Fitting a nanobody to ribosomal protein L5

A protein surface that mixes greasy and polar groups poses an awkward problem. A binder gains by covering the hydrophobic side chains, but any polar group it buries along the way needs a partner to replace the water it loses. The site considered here, on ribosomal protein L5 from Lactococcus, was such a mixture, with leucines, valines and tyrosines lying among glutamines and charged residues.

The target sequence, possibly a single domain of the protein, was: MIKIPINATKLLGSKVTVDKTIEPVAKTSTESGYTKYRATSPLQPQGFELRVPNGKGAKPTRRQEVVLTDVTVAYVRNRTPKGKYSQEYVVYAEALKLA

The starting nanobody (VHH) was: EVQLVESGGGLVQPGGSLTLSCAASGFTVSTSALAWYRQAPGKKRELVAGILPGDITIYDDSVKGRFTISRDNAKNSVYLQMNSLRAEDTAVYYCARVGLYGSSGGDPVWGQGTLVTVSS

Predicted structure:
């Protein structure tokens, strides 16, 4: 998996809101563990999944504005019943703090 | 009413070039994630290139350096410039709005595809 550094403002806009924490994902032999968040932003009002390494994300209690560090995008194979060809762009950040 | 219409496919010799076009309607290309995929006979559809807001681009290793994805926001269109074409590039090419993963906008939207044949 190749993560590409991006300008977060150009992709997402000036602020990012976490709508909820979805679930943590444990590390595997090939990938570090991360927590999934559902987020929205001015340029992505339809929402997106945000992944942050376990231990590097704050714990939003509800819908909250956040600050992200070192945003990257990766093309990831996601197997779902509907989209067995579903390879999609996933947003990662190295840290997440409550704004 | 989200639609994507591909054009520009055809027959080309190895080493040749083609430009594929994808006209979008029902959404704004400049704020969307779009991609070109291809499907060769007997193979699964695979990512070729993607473009994200802010002109961030991603390429499959097999096309890096030969293909260029771009967009024209005024025409609400996305392009794939294909250079140094090889026989293994023969496929039906699809334009798609793929979105960022986890989008509430639903599944990817696909165009009808345009056939590219690279043959001597």
């Amino acid at each position: 998996m190749i993560k590409i550094p991006i300008n977060a403002t150009k992709l997402l806009g000036s602020k990012v809101t976490v709508d909820k924490t979805i679930e943590p994902v444990a590390k595997t032999s090939t990938e570090s563990g991360y927590t999934k968040y559902r987020a929205t932003s001015p340029l992505q009002p339809q929402g997106f999944e945000l992944r942050v390494p376990n231990g590097k994300g704050a714990k939003p209690t509800r819908r909250q504005e956040v600050v992200l560090t070192d945003v990257t995008v990766a093309y990831v194979r996601n197997r779902t019943p509907k989209g067995k060809y579903s390879q999609e762009y996933v947003v990662y950040a190295e840290a997440l703090k409550l704004a | 009413e989200v639609q994507l219409v591909e054009s520009g496919g055809g027959l080309v010799q190895p080493g040749g070039s083609l430009t594929l076009s994808c006209a979008a309607s029902g959404f704004t290309v400049s704020t969307s994630a779009l991609a070109w995929y291809r499907q060769a006979p007997g193979k699964k559809r695979e990512l070729v290139a993607g473009i994200l807001p802010g002109d961030i681009t991603i390429y499959d290793d097999s096309v890096k350096g030969r293909f260029t994805i771009s967009r024209d926001n005024a025409k609400n269109s996305v392009y794939l410039q294909m250079n140094s074409l090889r026989a293994e590039d023969t496929a039906v090419y699809y334009c798609a709005r793929v979105g960022l993963y986890g989008s509430s906008g639903g599944d990817p939207v696909w165009g009808q595809g345009t056939l590219v044949t690279v043959s001597s």

All structures and binding effects below were computed, not measured, and experiments might show something different. Residues are numbered sequentially along each chain, not by an antibody scheme. A script made each variant from the best design so far, called the current lead, which at first was the starting nanobody.

Variant 1 made the edit L100F in CDR3, the binder's third binding loop. The starting nanobody could not be placed reliably on the target, so L100 had no known partners. The edit was predicted to be tolerated, with no real gain, and was not kept. The placement stayed uncertain with the aromatic ring.

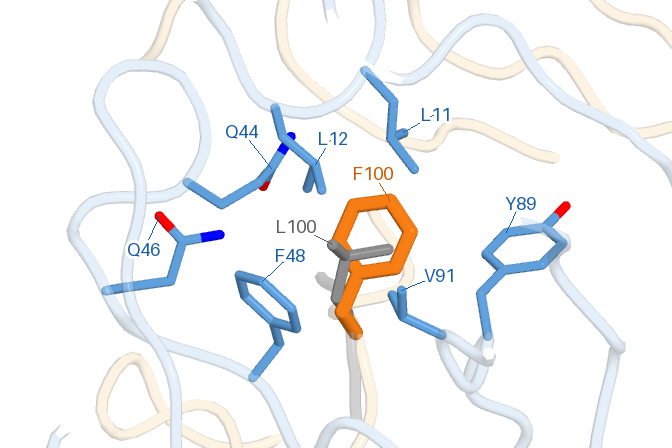
Binder edit L100F, with the old side chain in gray, the new one in orange, and target residues including Q44, F48 and V91 in blue. Here and below, any dashes link polar atoms that lie close in one sampled model; the discussion ignores those that don't recur across predictions.

Variant 2 combined A33G in CDR1 with G102Y, S104G and G105S in CDR3, all at positions without established contacts. The calculation disfavored it. Moving glycines around can change how loops bend, but no dependable pose emerged to explain the result.

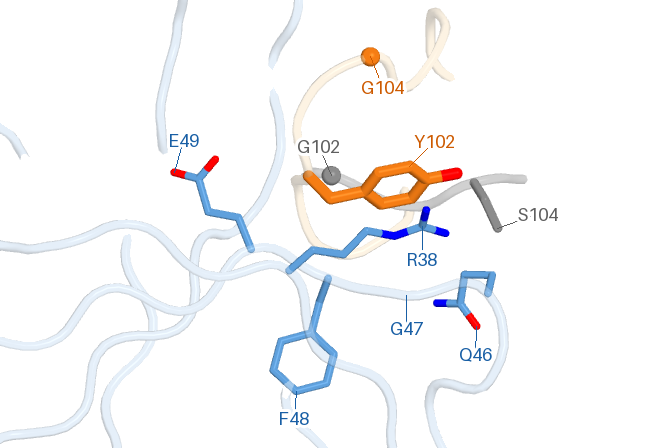
Binder edits G102Y and S104G, with target R38, Q46, G47, F48 and E49.

In variant 3, CDR2 received P53L, G54W and I58D, and CDR3 received G102Q. What the old residues touched was unknown. Together the edits were predicted to weaken binding. The complex remained ill defined, and no single edit could be blamed.

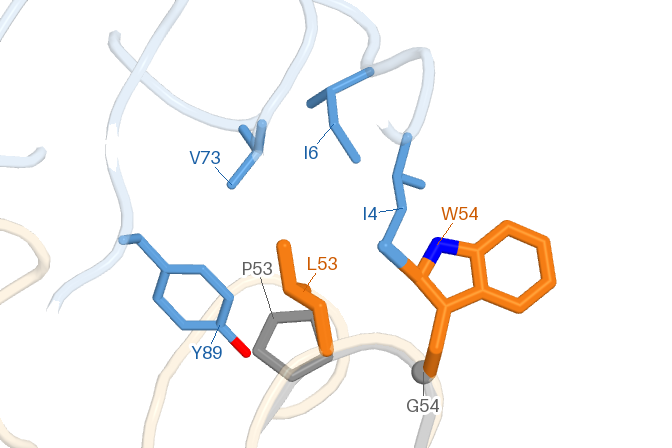
Binder edits P53L and G54W, with target I4, I6, V73 and Y89 and the old binder laid onto the new pose.

Variant 4 paired G102Q with different CDR2 edits, I51V, L52V and P53Y, again at residues with no assigned partners. This set was predicted to be damaging. It shortened two aliphatic side chains and removed a rigid proline, but gave no trustworthy geometry to show what mattered.

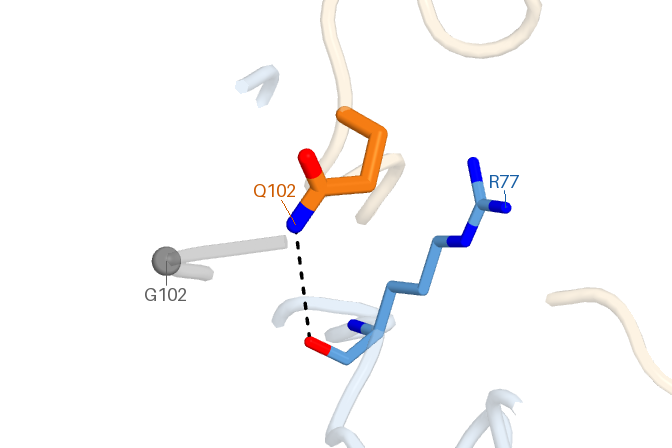
Binder edit G102Q and target R77, with the old binder superimposed on the new pose.

Variant 5 tried S104T alone, adding a methyl group to a CDR3 serine whose surroundings were unresolved. Predicted binding was essentially unchanged, and the current lead stayed. The nanobody still had no clear position.

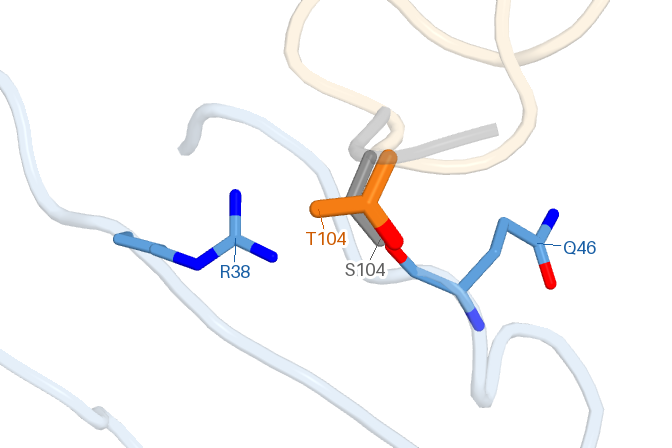
Binder edit S104T, with target R38 and Q46.

Variant 6 used Y101A to trim a CDR3 tyrosine, also without known contacts, down to a methyl group. The calculation neither favored nor disfavored it, so it was not adopted. Yet contacts could now be read: binder A101 formed backbone-to-backbone hydrogen bonds with target E49 and Y89 and rested against target E88 and V90. This suggested that CDR3 could pair with the target's strands through its main chain, with no need for the tyrosine ring.

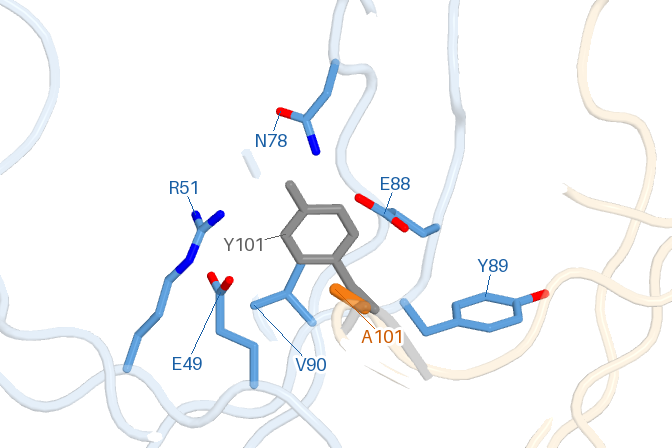
Binder edit Y101A, with target residues including E49, E88, Y89 and V90.

Variant 7 brought together P53L and G54K in CDR2 and S104T in CDR3, where the current lead offered no contacts to go by. Binding was predicted to weaken, and the pose was unsettled. Since S104T alone had been neutral, the CDR2 pair was the likelier cause.

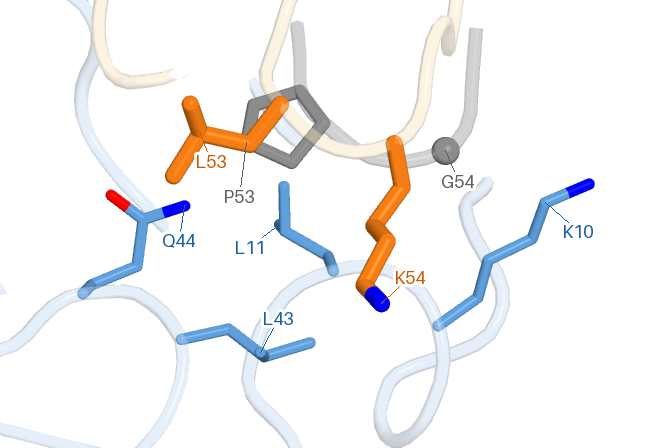
Binder edits P53L and G54K, with target K10, L11, L43 and Q44.

Variant 8 returned to the unplaced CDR3 tyrosine with Y101N. It was disfavored by the calculation and yielded no reliable contacts. Alanine had been tolerated here, so the loss of the ring was probably not the whole explanation.

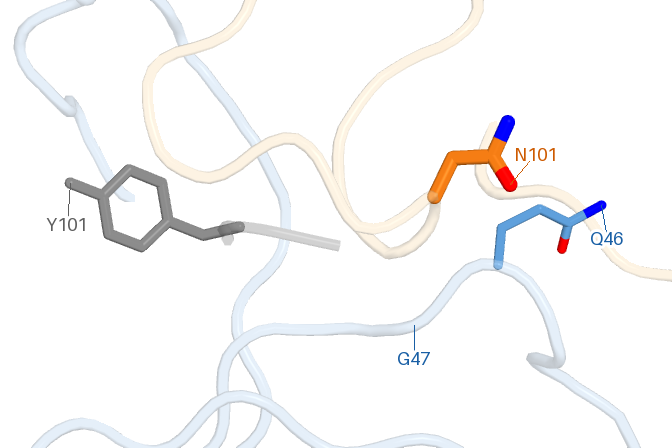
Binder edit Y101N, with target Q46 and G47 and the old binder overlaid on the new pose.

Variant 9 redistributed polar and greasy groups along CDR3 through V98S, L100Y and S103I, at positions whose partners were still undetermined. The combination was predicted to be damaging. Without a credible docking arrangement, the cause stayed open.

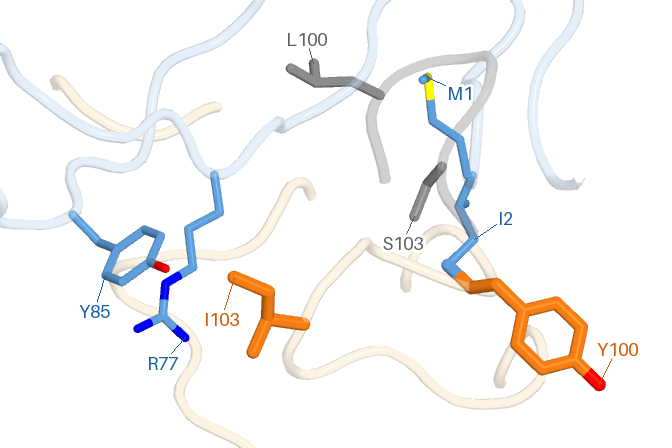
Binder edits L100Y and S103I, with target M1, I2, R77 and Y85 and the old binder laid onto the new pose.

Variant 10 introduced G102D, putting a negative charge in place of a CDR3 glycine with no mapped contacts. The calculation disfavored the edit, and the binding mode remained unclear. Every variant that replaced G102 had fared worse, which hinted that the loop benefited from glycine's flexibility, although only this one isolated the position.

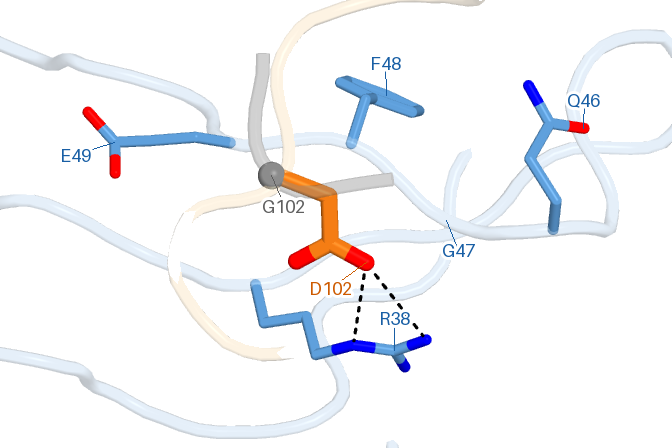
Binder edit G102D, with target R38, Q46, G47, F48 and E49.

Variant 11 joined P53L and I56V in CDR2 to Y101K in CDR3. None of the old residues had a defined place on the target. The edits were predicted to strengthen binding greatly, and all three were carried forward in what became the current lead.

Binder K101 made the same main-chain hydrogen bonds to target E49 and Y89 that alanine had, and lay against target E49 and V90. In CDR2, V56 nestled against target I6, K10 and L11, while L53 only grazed target K10, L11, L43 and Q44. Engaging both loops plausibly fixed the nanobody in one orientation. The credit belonged to the set, since none of these edits had been tested alone, and P53L had also appeared in two disfavored variants.

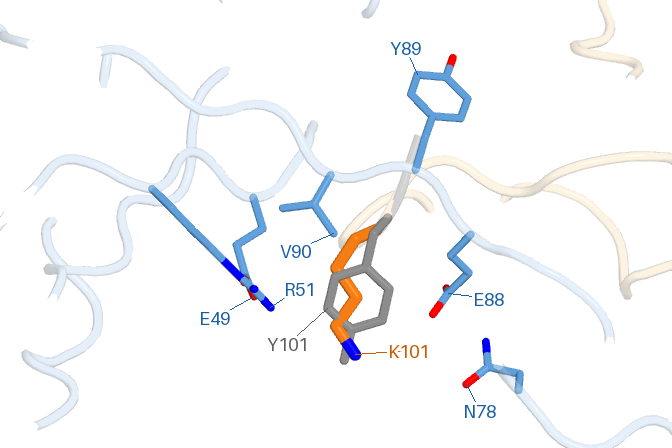
Binder edit Y101K, with target residues including E49, E88, Y89 and V90.

Variant 12 applied T31S, I58L, K101Y and G105S. In the current lead, binder I58 leaned on target I4, V73 and Y75, K101 held the backbone pairing, and T31 and G105 had no lasting contact. The result was predicted to be severely damaging, and the defined pose disappeared. The restored tyrosine was a natural suspect, because no design with Y101 had docked convincingly, but the other edits could have contributed.

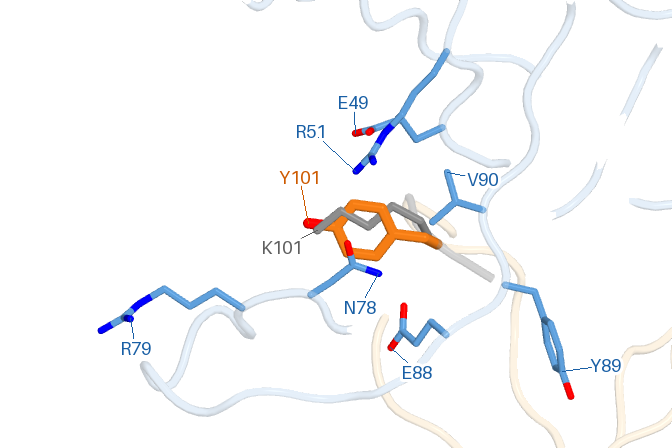
Binder edit K101Y, with target residues including E49, R51, E88 and Y89.

Variant 13 carried S32N, I58N and S103W. Binder S32 had no steady partner, I58 sat on the hydrophobic patch around target I4, and S103 brushed target Q46, G47 and F48. The calculation strongly disfavored this variant, which could no longer be positioned with confidence. Tryptophan may have been too bulky for the space beside target Q46 and G47, though its effect was not isolated.

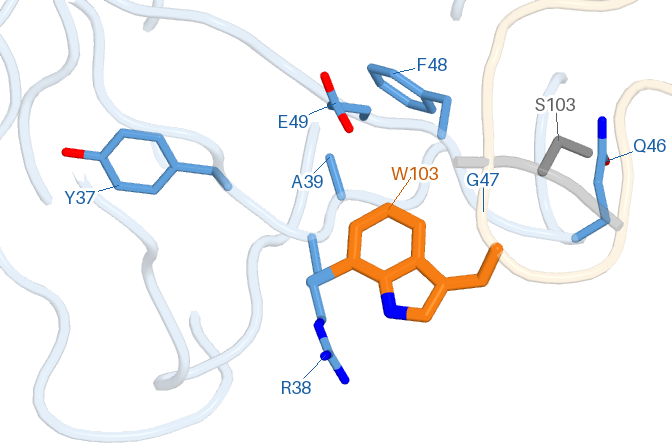
Binder edit S103W, with target residues including R38, Q46, G47 and F48.

Variant 14 made the single CDR2 edit V56Q, replacing the valine that touched target I6, K10 and L11. It was predicted to be advantageous and became the current lead. Binder Q56 lay against target N7 and hydrogen-bonded to its backbone. Elsewhere, binder L53 took over from L52 in packing against target L11, while binder P108 met target Q87 and binder W110 formed a hydrogen bond to it. The likely reason was that glutamine's longer, polar side chain could satisfy a backbone group that valine could not, perhaps helped by those wider adjustments.

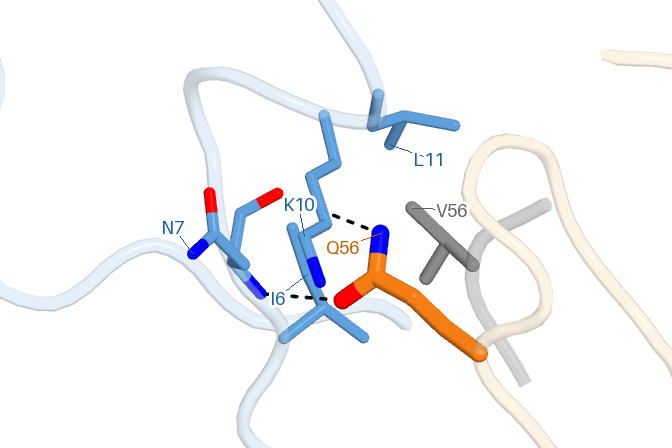
Binder edit V56Q, with target I6, N7, K10 and L11.

Variant 15 combined S32N, A33E, I58N and G99R. Beforehand, binder S32 had no stable contact, A33 rested on target Y89, I58 touched target I4 and Y75, and G99 paired its backbone with those of target Q87 and Y89. The calculation favored the variant, and all four edits passed into the current lead.

The pose shifted. Binder E33 hydrogen-bonded to target Q44, and N58 lay against target I4 and Y89 while forming a hydrogen bond to the latter. Binder N32 remained unengaged, and R99 gave up the backbone pairing, merely skimming target Q46 and Y89. Binder Y37 traded its packing against target Q87 for a hydrogen bond to target Y75, and binder V98 left both of those residues. Meanwhile, binder L100 reached target V91, and binder K101 reached target E88.

The new polar contacts and repacking apparently outweighed the losses, though no edit could be credited alone. S32N and I58N had also been in variant 13, so their value could not be judged apart from the edits that accompanied them.

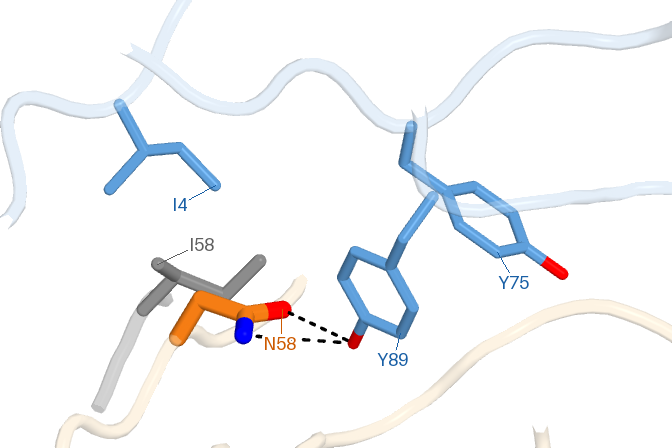
Binder edit I58N, with target I4, Y75 and Y89.

Variant 16 tested S104N, at a CDR3 serine that bonded to the backbone of target Q46 through both its main chain and its side chain. The edit was predicted to be tolerated without benefit, so serine stayed. Binder N104 kept the main-chain bond but exchanged the other for a hydrogen bond to target R38, probably a roughly even trade.

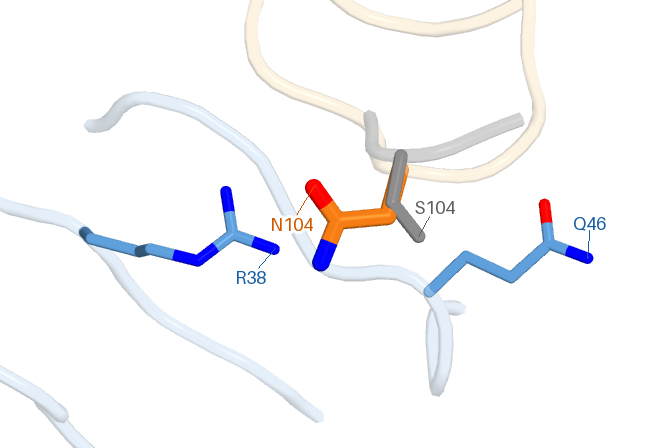
Binder edit S104N, with target R38 and Q46.

The best design overall was variant 15, which differed from the start by S32N, A33E, P53L, I56Q, I58N, G99R and Y101K. The calculation favored it far above the starting nanobody and placed its interface with confidence.

Its sequence was: EVQLVESGGGLVQPGGSLTLSCAASGFTVSTNELAWYRQAPGKKRELVAGILLGDQTNYDDSVKGRFTISRDNAKNSVYLQMNSLRAEDTAVYYCARVRLKGSSGGDPVWGQGTLVTVSS

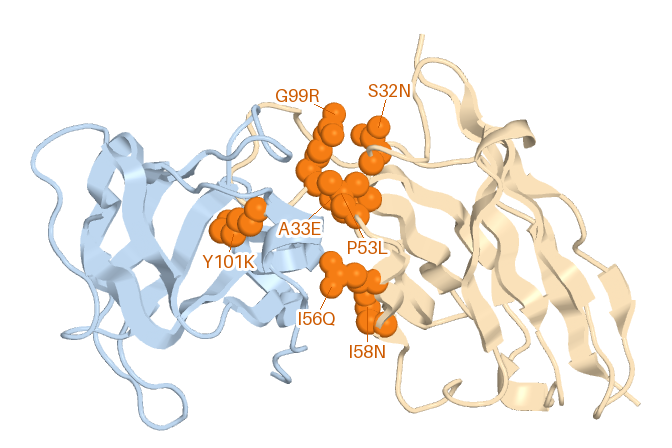
The whole final complex, with the target in pale blue, the binder in pale orange, and the side chains that differ from the start as orange spheres.

The predictions favored a binder whose CDR3 gripped this target through its backbone, with position 101 paired to target E49 and Y89 and position 104 to target Q46. Lysine suited position 101, where it ended up in a salt bridge with target E88, despite sitting near the like charge of target R51. Small residues at 103 to 105 gathered around target Q46, with asparagine also accepted at 104. Aliphatic side chains covered the greasy parts: binder L52 on target V73 and Y89, L53 on target L11 and L43, V98 on target Y89, and L100 on target F48 and V91. The framework contributed Y37 and L47 against target Y75, although its K44 lay near target R77, a possible source of repulsion.

Around that packing, the favored design used hydrogen-bonding side chains: glutamine at 56 for the backbone of target N7, the only gain traced to a single edit, along with glutamate at 33 for target Q44 and asparagine at 58 for target Y89. The predictions argued against asparagine at binder position 101 and aspartate at 102. More tentatively, since these came only in combinations, they also argued against tyrosine at 101, other replacements for G102, and bulky side chains at 54 or 103.